A phenylalanine on a beta strand, flanked by two leucines, marks this site on a nuclear transport factor 2 family protein from Dysgonomonas. The binder is a nanobody of 122 residues. All structures here are computed, and every verdict on binding is a prediction drawn from the modelled interface, not a measurement.

Target sequence: MKIMIKRKLLTILSLVLLMTPLIAKQQTETINDMEKQHIKELLEEKYINAVANKLETDKMLELFHPDFAIFSADGEELKRFPLLEWKKAVDDYKLDNKGNPELRTLTYDFASIDVTGNAAAVKVLLFRNSELIATDYISLLKFNGTWKIVAKVPYAHVEKPF

Starting nanobody: EVQLVESGGGLVQPGRSLTLSCAASGFTFGNMVLGWYRQAPGKQRELVALIVEDYTRYADSVKGRFTISRDNAKNSIYLQMNSLRPEDTALYYCAKLRPGRFGFDSSTADYWGQGTQVTVSS

Structure prediction before any mutation:
Amino acid sequence: MKIMIKRKLLTILSLVLLMTPLIAKQQTETINDMEKQHIKELLEEKYINAVANKLETDKMLELFHPDFAIFSADGEELKRFPLLEWKKAVDDYKLDNKGNPELRTLTYDFASIDVTGNAAAVKVLLFRNSELIATDYISLLKFNGTWKIVAKVPYAHVEKPF
Amino acid sequence: EVQLVESGGGLVQPGRSLTLSCAASGFTFGNMVLGWYRQAPGKQRELVALIVEDYTRYADSVKGRFTISRDNAKNSIYLQMNSLRPEDTALYYCAKLRPGRFGFDSSTADYWGQGTQVTVSS
């Protein structure tokens, strides 16, 4: 009876030890999938629809961190284009082009959404008239439970994507 | 006039390989989205694979077995089909795609080819 109880206890303990890492991995994957879906919905509503298509610059701070910048290379120089200067450029564009709703009919696809803890990276494909015009690499951080975009590194597939 | 002409279909045994080709004309190959659809008897047409620049996407049923590629100089795309199964039996269409509002999951085709038959049978 003592030997049989010890063998059953050892078998149960071995099964528990094997199941615990699998349960933890499953939970982490589920949490990451939920965060990917949240980021996808956030970008669809507030990046693509609101900012990229409707040019609602007053909504930029709902999604973009105040210290956000767009980065580009010019030879050896790193060019930094801060959020407030980008907002001003879009506002000026709207004034120069008011009454022209056809300027912003972008469609998109998220080629990848990668989440690790409170950090994420997204590759966004942007299309106009079925043509790939831009690829955006977007970095996000979570601030007190809220995802914010902190950096964008874009590539233009056409001379004037916007 | 946009034209898409498929070739390379045929009868093959399960586990074998086949390469489909699609020659495109009437548009600049550039940054356009191209892909392959298939339609099995009694079923709806389904997207198999697509390509734009260096980005590719596959249906779950073909991942790891099929590879889409393009040759800009020949204005052509290809579908390499490995480890073929009877359920891959279908009419395969080349297509020029329009990405939908909700990404590639809601894409529609602007233009279709005539199709090339692939039959996987022992």

Numbering runs sequentially along each chain, without an antibody scheme. At the start, the nanobody's CDR1 loop meets target Glu131, Leu132 and His157, CDR2 reaches from Leu132 across Leu125 to Asp109, and CDR3 lies against Tyr108 and that phenylalanine, Phe127. Each design is made from, and compared with, the best so far, called the working design.

## Design 1: N31L and F102G

Binder Asn31 rests on target Leu132 and hydrogen-bonds to the backbones of Leu132 and His157, while binder Phe102 only grazes target Tyr108. What do N31L and F102G do together?

Result: Predicted binding is stronger, and both mutations enter the working design. Leu31 keeps the backbone bond to target Leu132 and lies against Glu131, Leu132 and His157. Gly102 makes no lasting contact, but binder Pro99 gains a backbone hydrogen bond to target Thr107. Either broader packing or a freer CDR3 could be responsible.

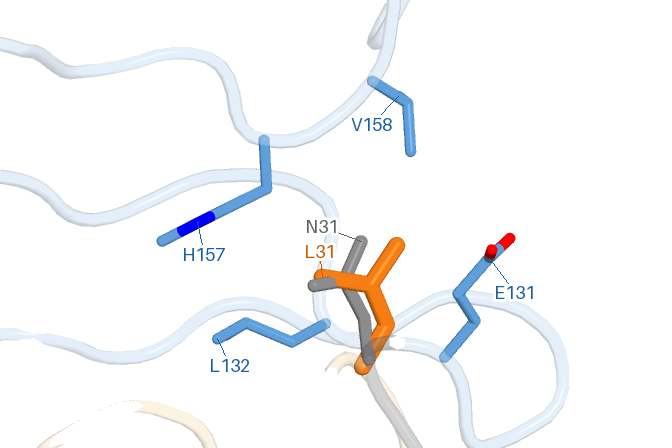
N31L beside target Glu131, Leu132, His157 and Val158, with the old side chain gray, the new one orange and target residues blue. In every panel, a dashed line is a polar contact in that particular model; only those that persist from model to model count as bonds in the text.

## Design 2: L31P

Binder Leu31 touches target Glu131, Leu132 and His157 and pairs its backbone with that of Leu132. How does L31P fare?

Result: This design is predicted to bind worse. Pro31 retains the backbone bond but packs only against target Glu131, and binder Glu53 loses touch with target His157. The compact proline ring probably covers too little of this patch.

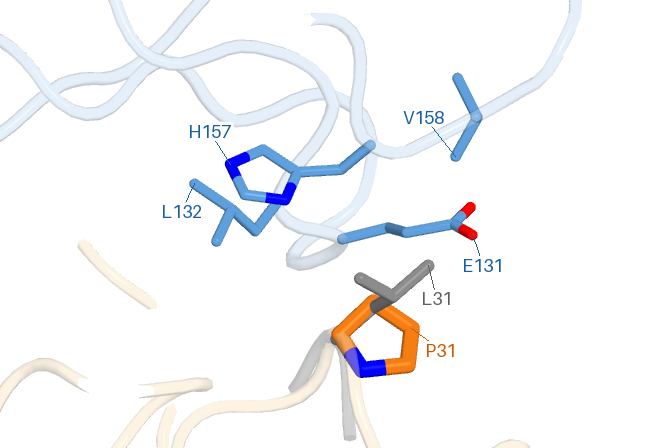
L31P with target Glu131, Leu132, His157 and Val158.

## Design 3: L31Y and G103Y

Binder Leu31 sits against target Glu131, Leu132 and His157, and binder Gly103 brushes target Tyr108 and Asp109. What follows from L31Y with G103Y?

Result: The pair is predicted to destabilize the complex severely. The nanobody cannot be placed reliably, so there are no new contacts to interpret. Either aromatic ring may be too bulky for its position.

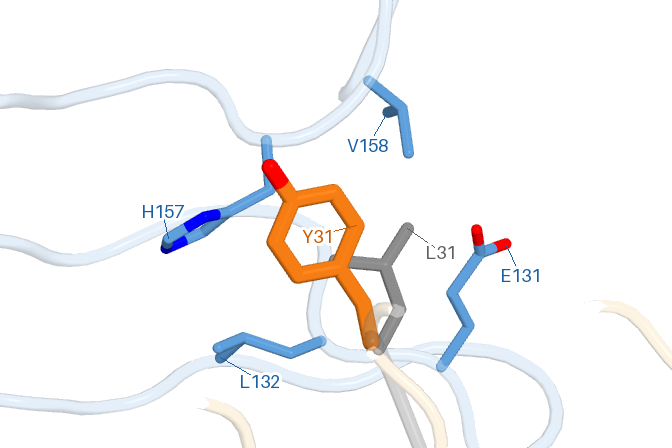
L31Y near target Glu131, Leu132, His157 and Val158.

## Design 4: P99R

Binder Pro99 lies on target Phe127 and Ser130, with a backbone hydrogen bond to Thr107. What is the effect of P99R?

Result: Predicted binding is far weaker, and the model settles on no trustworthy arrangement. Proline plausibly both shapes CDR3 and offers a compact nonpolar face to the target's aromatic ring, two jobs for which a long, charged arginine is poorly suited.

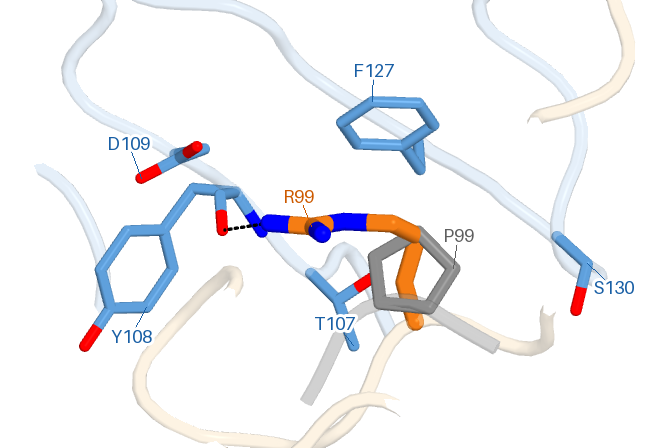
P99R among target Thr107, Tyr108, Asp109, Phe127 and Ser130.

## Design 5: V52I, R57Y, G100F and G103A

Binder Val52 contacts target Phe127 and Leu132, and binder Arg57 forms a salt bridge with target Asp109. In CDR3, Gly100 skims target Thr107 and Tyr108, and Gly103 skims Tyr108 and Asp109. What happens with V52I, R57Y, G100F and G103A?

Result: This is expected to be a much weaker binder, and its position on the target is uncertain. It gives up a positive charge and adds bulk at three small residues, but the effects cannot be separated.

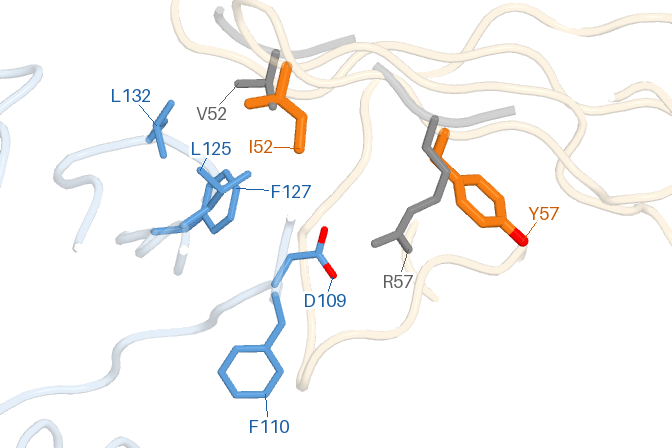
V52I and R57Y with target Asp109, Phe110, Leu125, Phe127 and Leu132.

## Design 6: L31R, R57S, L97G and R98K

Binder Leu31 covers target Glu131, Leu132 and His157, binder Arg57 pairs with target Asp109, and binder Leu97 and Arg98 just reach target Ser130. How do L31R, R57S, L97G and R98K combine?

Result: Together they are predicted to be highly deleterious, leaving no dependable model of the interface. Removing the salt bridge may contribute, though no single mutation can be blamed.

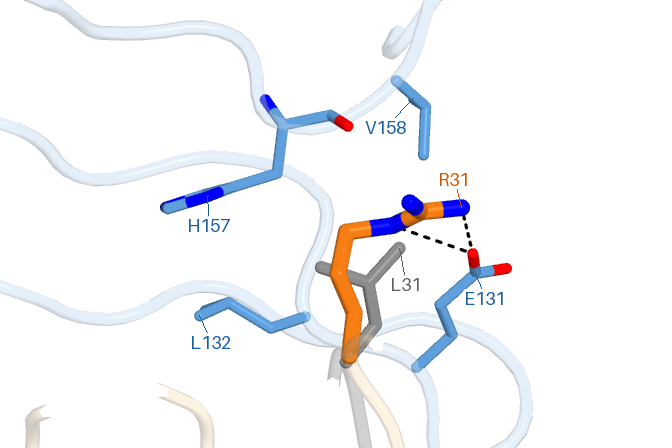
L31R alongside target Glu131, Leu132, His157 and Val158.

## Design 7: L31N

Binder Leu31 spans target Glu131, Leu132 and His157. What if L31N restores the original asparagine while binder Gly102 stays?

Result: The mutation is predicted to be about neutral, and the working design keeps leucine. Asn31 rests on target Leu132 and hydrogen-bonds to the backbones of Leu132 and His157, apparently making up for the lost packing. Since this design differs from the start only by F102G, that mutation probably supplies most of the gain in design 1.

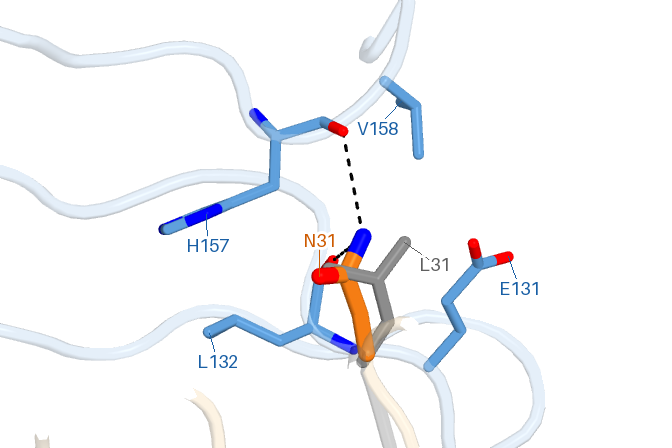
L31N with target Glu131, Leu132, His157 and Val158.

## Design 8: P99L and F104Y

Binder Pro99 bonds to target Thr107 and leans on Phe127 and Ser130, while binder Phe104 lies over target Asp109 and Phe127. What comes of P99L plus F104Y?

Result: The design is predicted to bind much worse. Leu99 keeps only target Phe127, Tyr104 keeps only target Asp109, and binder Val52 loses Phe127. Thinner coverage of that ring and the missing hydrogen bond are likely causes, with each mutation's share unknown.

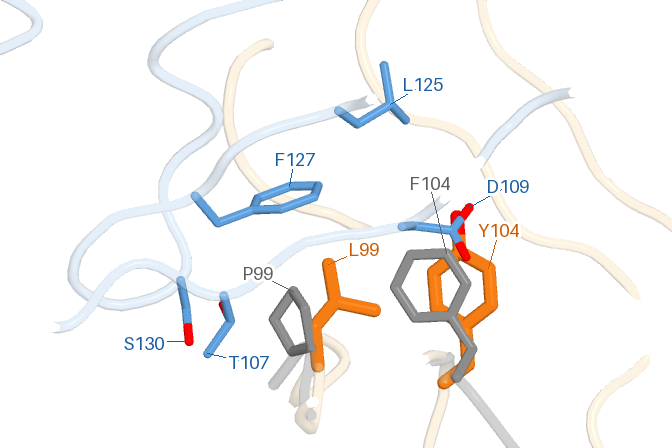
P99L and F104Y near target Thr107, Asp109, Leu125, Phe127 and Ser130.

## Design 9: D54N

Binder Asp54 makes a salt bridge with target Lys123. What does D54N, which keeps the shape but removes the charge, do?

Result: Predicted binding is essentially unchanged, and Asp54 stays. Asn54 hardly touches the lysine, so the bridge seems to add little, perhaps because pairing these charges barely repays taking them out of water.

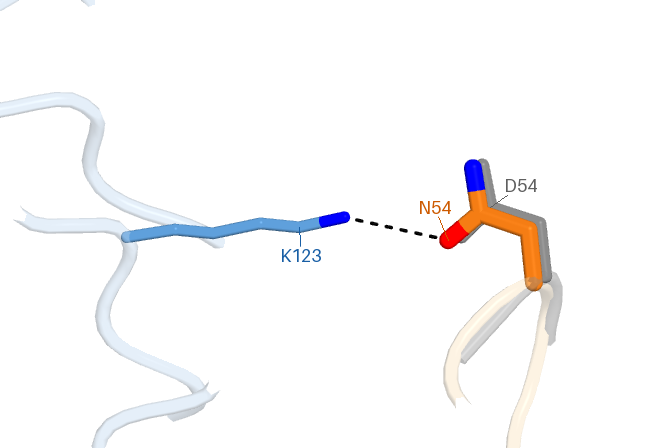
D54N beside target Lys123.

## Design 10: R57N

Binder Arg57 is salt-bridged to target Asp109. How does the complex respond to R57N?

Result: The mutation is predicted to destabilize it. Asn57 has no persistent contact, and a new hydrogen bond from binder Tyr55 to target Asp109 does not compensate. Arginine's reach and charge appear to matter, making this bridge more valuable than the one to target Lys123.

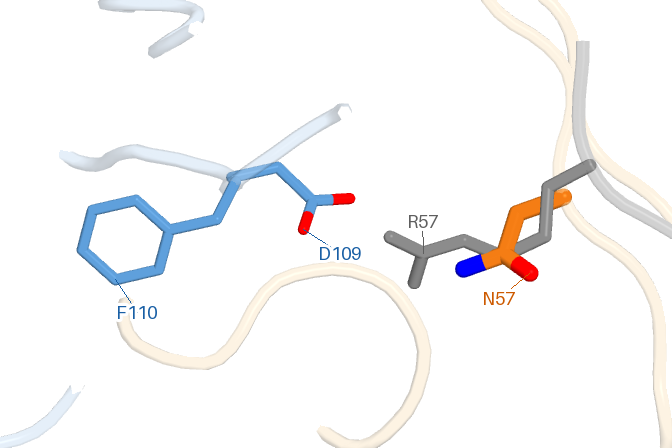
R57N with target Asp109 and Phe110.

## Design 11: R57Y and R101Q

Binder Arg57 pairs with target Asp109, and binder Arg101 has a backbone hydrogen bond to target Tyr108. Where do R57Y and R101Q lead?

Result: A weaker binder is expected. Tyr57 finds no steady partner, Gln101 packs against target Tyr108 instead of bonding to it, and binder Val52 loses target Phe127. Binder Gly103 gains a backbone hydrogen bond to target Asp109, seemingly too little to offset the missing salt bridge and other losses.

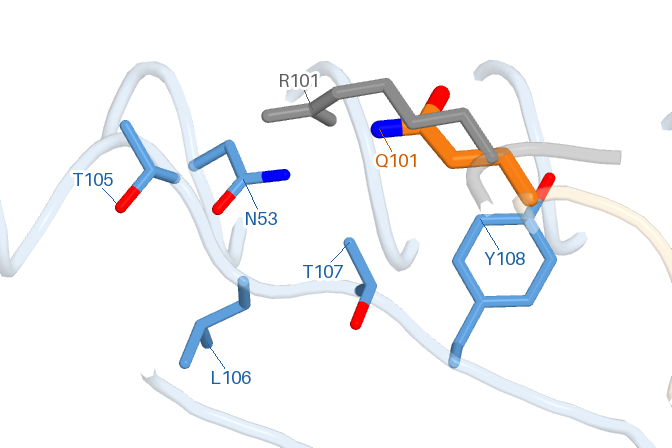
R101Q among target Asn53, Thr105, Leu106, Thr107 and Tyr108.

## Design 12: Y55R

Binder Tyr55 rests on target Ala111 and Leu125. What does Y55R bring?

Result: Much weaker binding is predicted. Arg55 keeps both contacts and adds packing and a salt bridge with target Asp109, but binder Glu53 loses target His157 and binder Phe104 loses target Phe127. The local contacts do not explain the drop; a second arginine at that aspartate may unsettle the neighbouring loops.

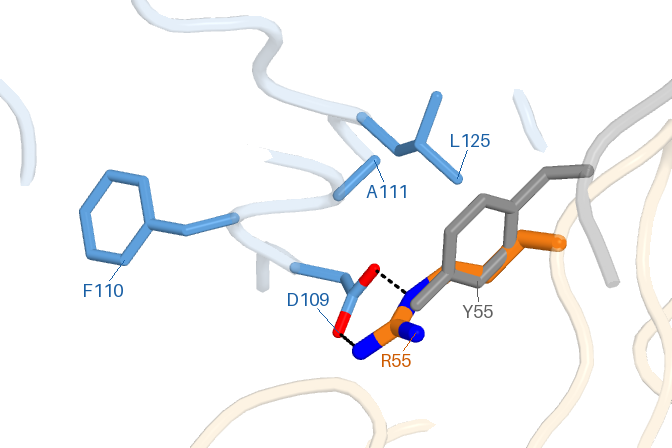
Y55R near target Asp109, Phe110, Ala111 and Leu125.

## Design 13: L31M and R57Y

Binder Leu31 meets target Glu131, Leu132 and His157, and binder Arg57 bridges to target Asp109. How do L31M and R57Y fare together?

Result: They are predicted to be strongly deleterious, and no reliable binding geometry emerges. Loss of the salt bridge probably plays a part, although the flexible methionine may add a cost of its own.

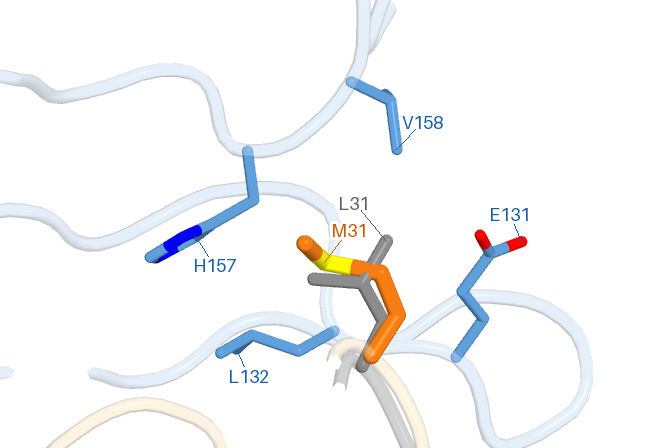
L31M with target Glu131, Leu132, His157 and Val158.

## Design 14: Y55N

Binder Tyr55 lies across target Ala111 and Leu125. What does Y55N bring?

Result: This design is predicted to bind better and becomes the working design. Asn55 gives up target Ala111, stays against Leu125 and gains a hydrogen bond to Lys123. A short, neutral amide seems to suit this border between nonpolar surface and a lysine better than bulky tyrosine or positive arginine.

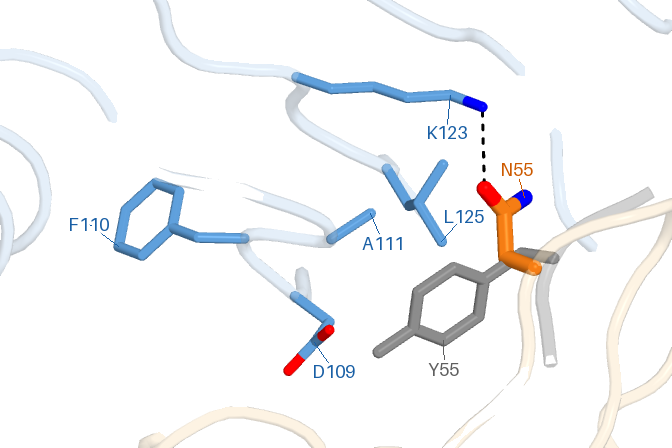
Y55N among target Asp109, Phe110, Ala111, Lys123 and Leu125.

## Design 15: R57W and G102V

Binder Arg57 holds its salt bridge with target Asp109, and binder Gly102 lightly touches target Tyr108. What is the effect of R57W with G102V?

Result: The pair is predicted to destabilize the complex greatly. Trp57 makes no lasting contact, and Val102 merely brushes target Lys40, Glu44, Tyr108 and Asp109. Binder Pro99 loses its bond to target Thr107, and binder Phe104 leaves target Phe127. A disturbed CDR3 may compound the broken salt bridge.

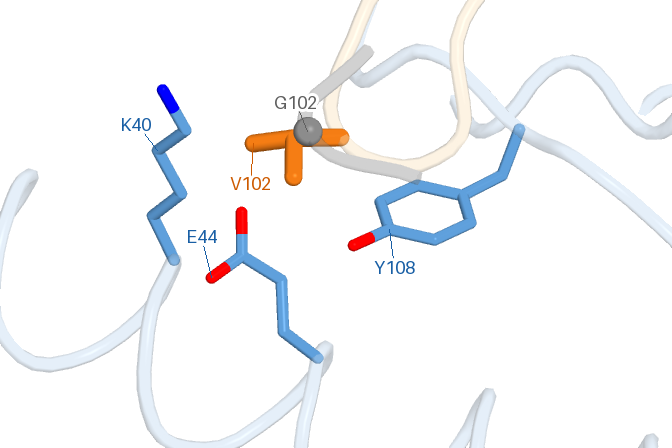
G102V near target Lys40, Glu44 and Tyr108.

## Design 16: F29I, V33L, R101G and F104Y

Binder Phe29 has no regular target contact, Val33 touches target Phe127, and Arg101 makes a backbone bond to target Tyr108. Binder Phe104 has a backbone bond to target Asp109 and covers Asp109, Leu125 and Phe127. What follows from F29I, V33L, R101G and F104Y?

Result: The set is predicted to be beneficial, and all four mutations are carried forward. Gly101 bonds backbone to backbone with target Tyr108, and Tyr104 both hydrogen-bonds to and lies against target Asp109. Ile29 and Leu33 make no steady contact, and binder Met32 loses target Ser130. A better polar fit along the target strand may outweigh the lost packing, but no one mutation can take the credit.

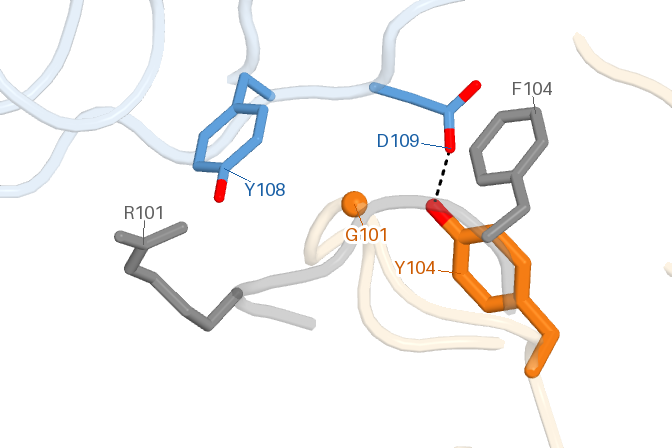
F104Y and R101G with target Tyr108 and Asp109, the old binder laid onto the new pose.

## Design 17: V52G

Binder Val52 sits against target Phe127 and Leu132. How does V52G fare?

Result: It is expected to be a far weaker binder, with no credible placement on the target, so valine stays. Removing the side chain probably leaves a gap over the hydrophobic patch and may also loosen CDR2.

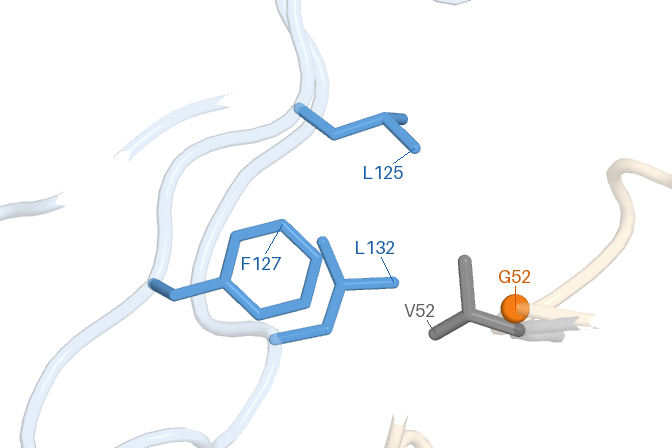
V52G with target Leu125, Phe127 and Leu132, the variant laid onto the earlier design's pose.

## What does this target want from a binder?

Design 16 is the best overall, carrying F29I, N31L, V33L, Y55N, R101G, F102G and F104Y. It is predicted to bind far better than the starting nanobody, and its interface is modelled with confidence.

Final sequence: EVQLVESGGGLVQPGRSLTLSCAASGFTIGLMLLGWYRQAPGKQRELVALIVEDNTRYADSVKGRFTISRDNAKNSIYLQMNSLRPEDTALYYCAKLRPGGGGYDSSTADYWGQGTQVTVSS

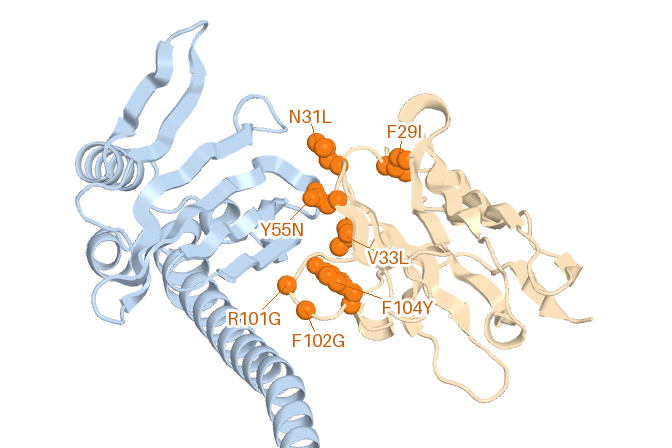
The whole final complex, with the target pale blue, the binder pale orange and side chains that differ from the start as orange spheres.

The predictions favor compact nonpolar side chains on the target's hydrophobic patch: binder Val52 against Phe127 and Leu132, and binder Pro99 against Phe127. They also favor arginine at binder position 57, paired with target Asp109, since every design lacking it is predicted to bind worse. The charge on binder Asp54 appears dispensable.

At binder position 55, a small neutral residue that hydrogen-bonds to target Lys123 is preferred. Position 31 accepts leucine or asparagine, each keeping the backbone bond and packing with target Leu132. In CDR3, the predictions favor glycines from 100 to 103, the first two bonding to the backbone of target Tyr108, followed by an aromatic residue against target Asp109. Support for binder Gly101 and Tyr104 comes only from a combined change.

The predictions argue against glycine at binder position 52, proline at 31, and arginine at 55 or 99. Less certainly, because these are tested only alongside other mutations, they also disfavor longer side chains at 31 and added bulk at 100 or 103.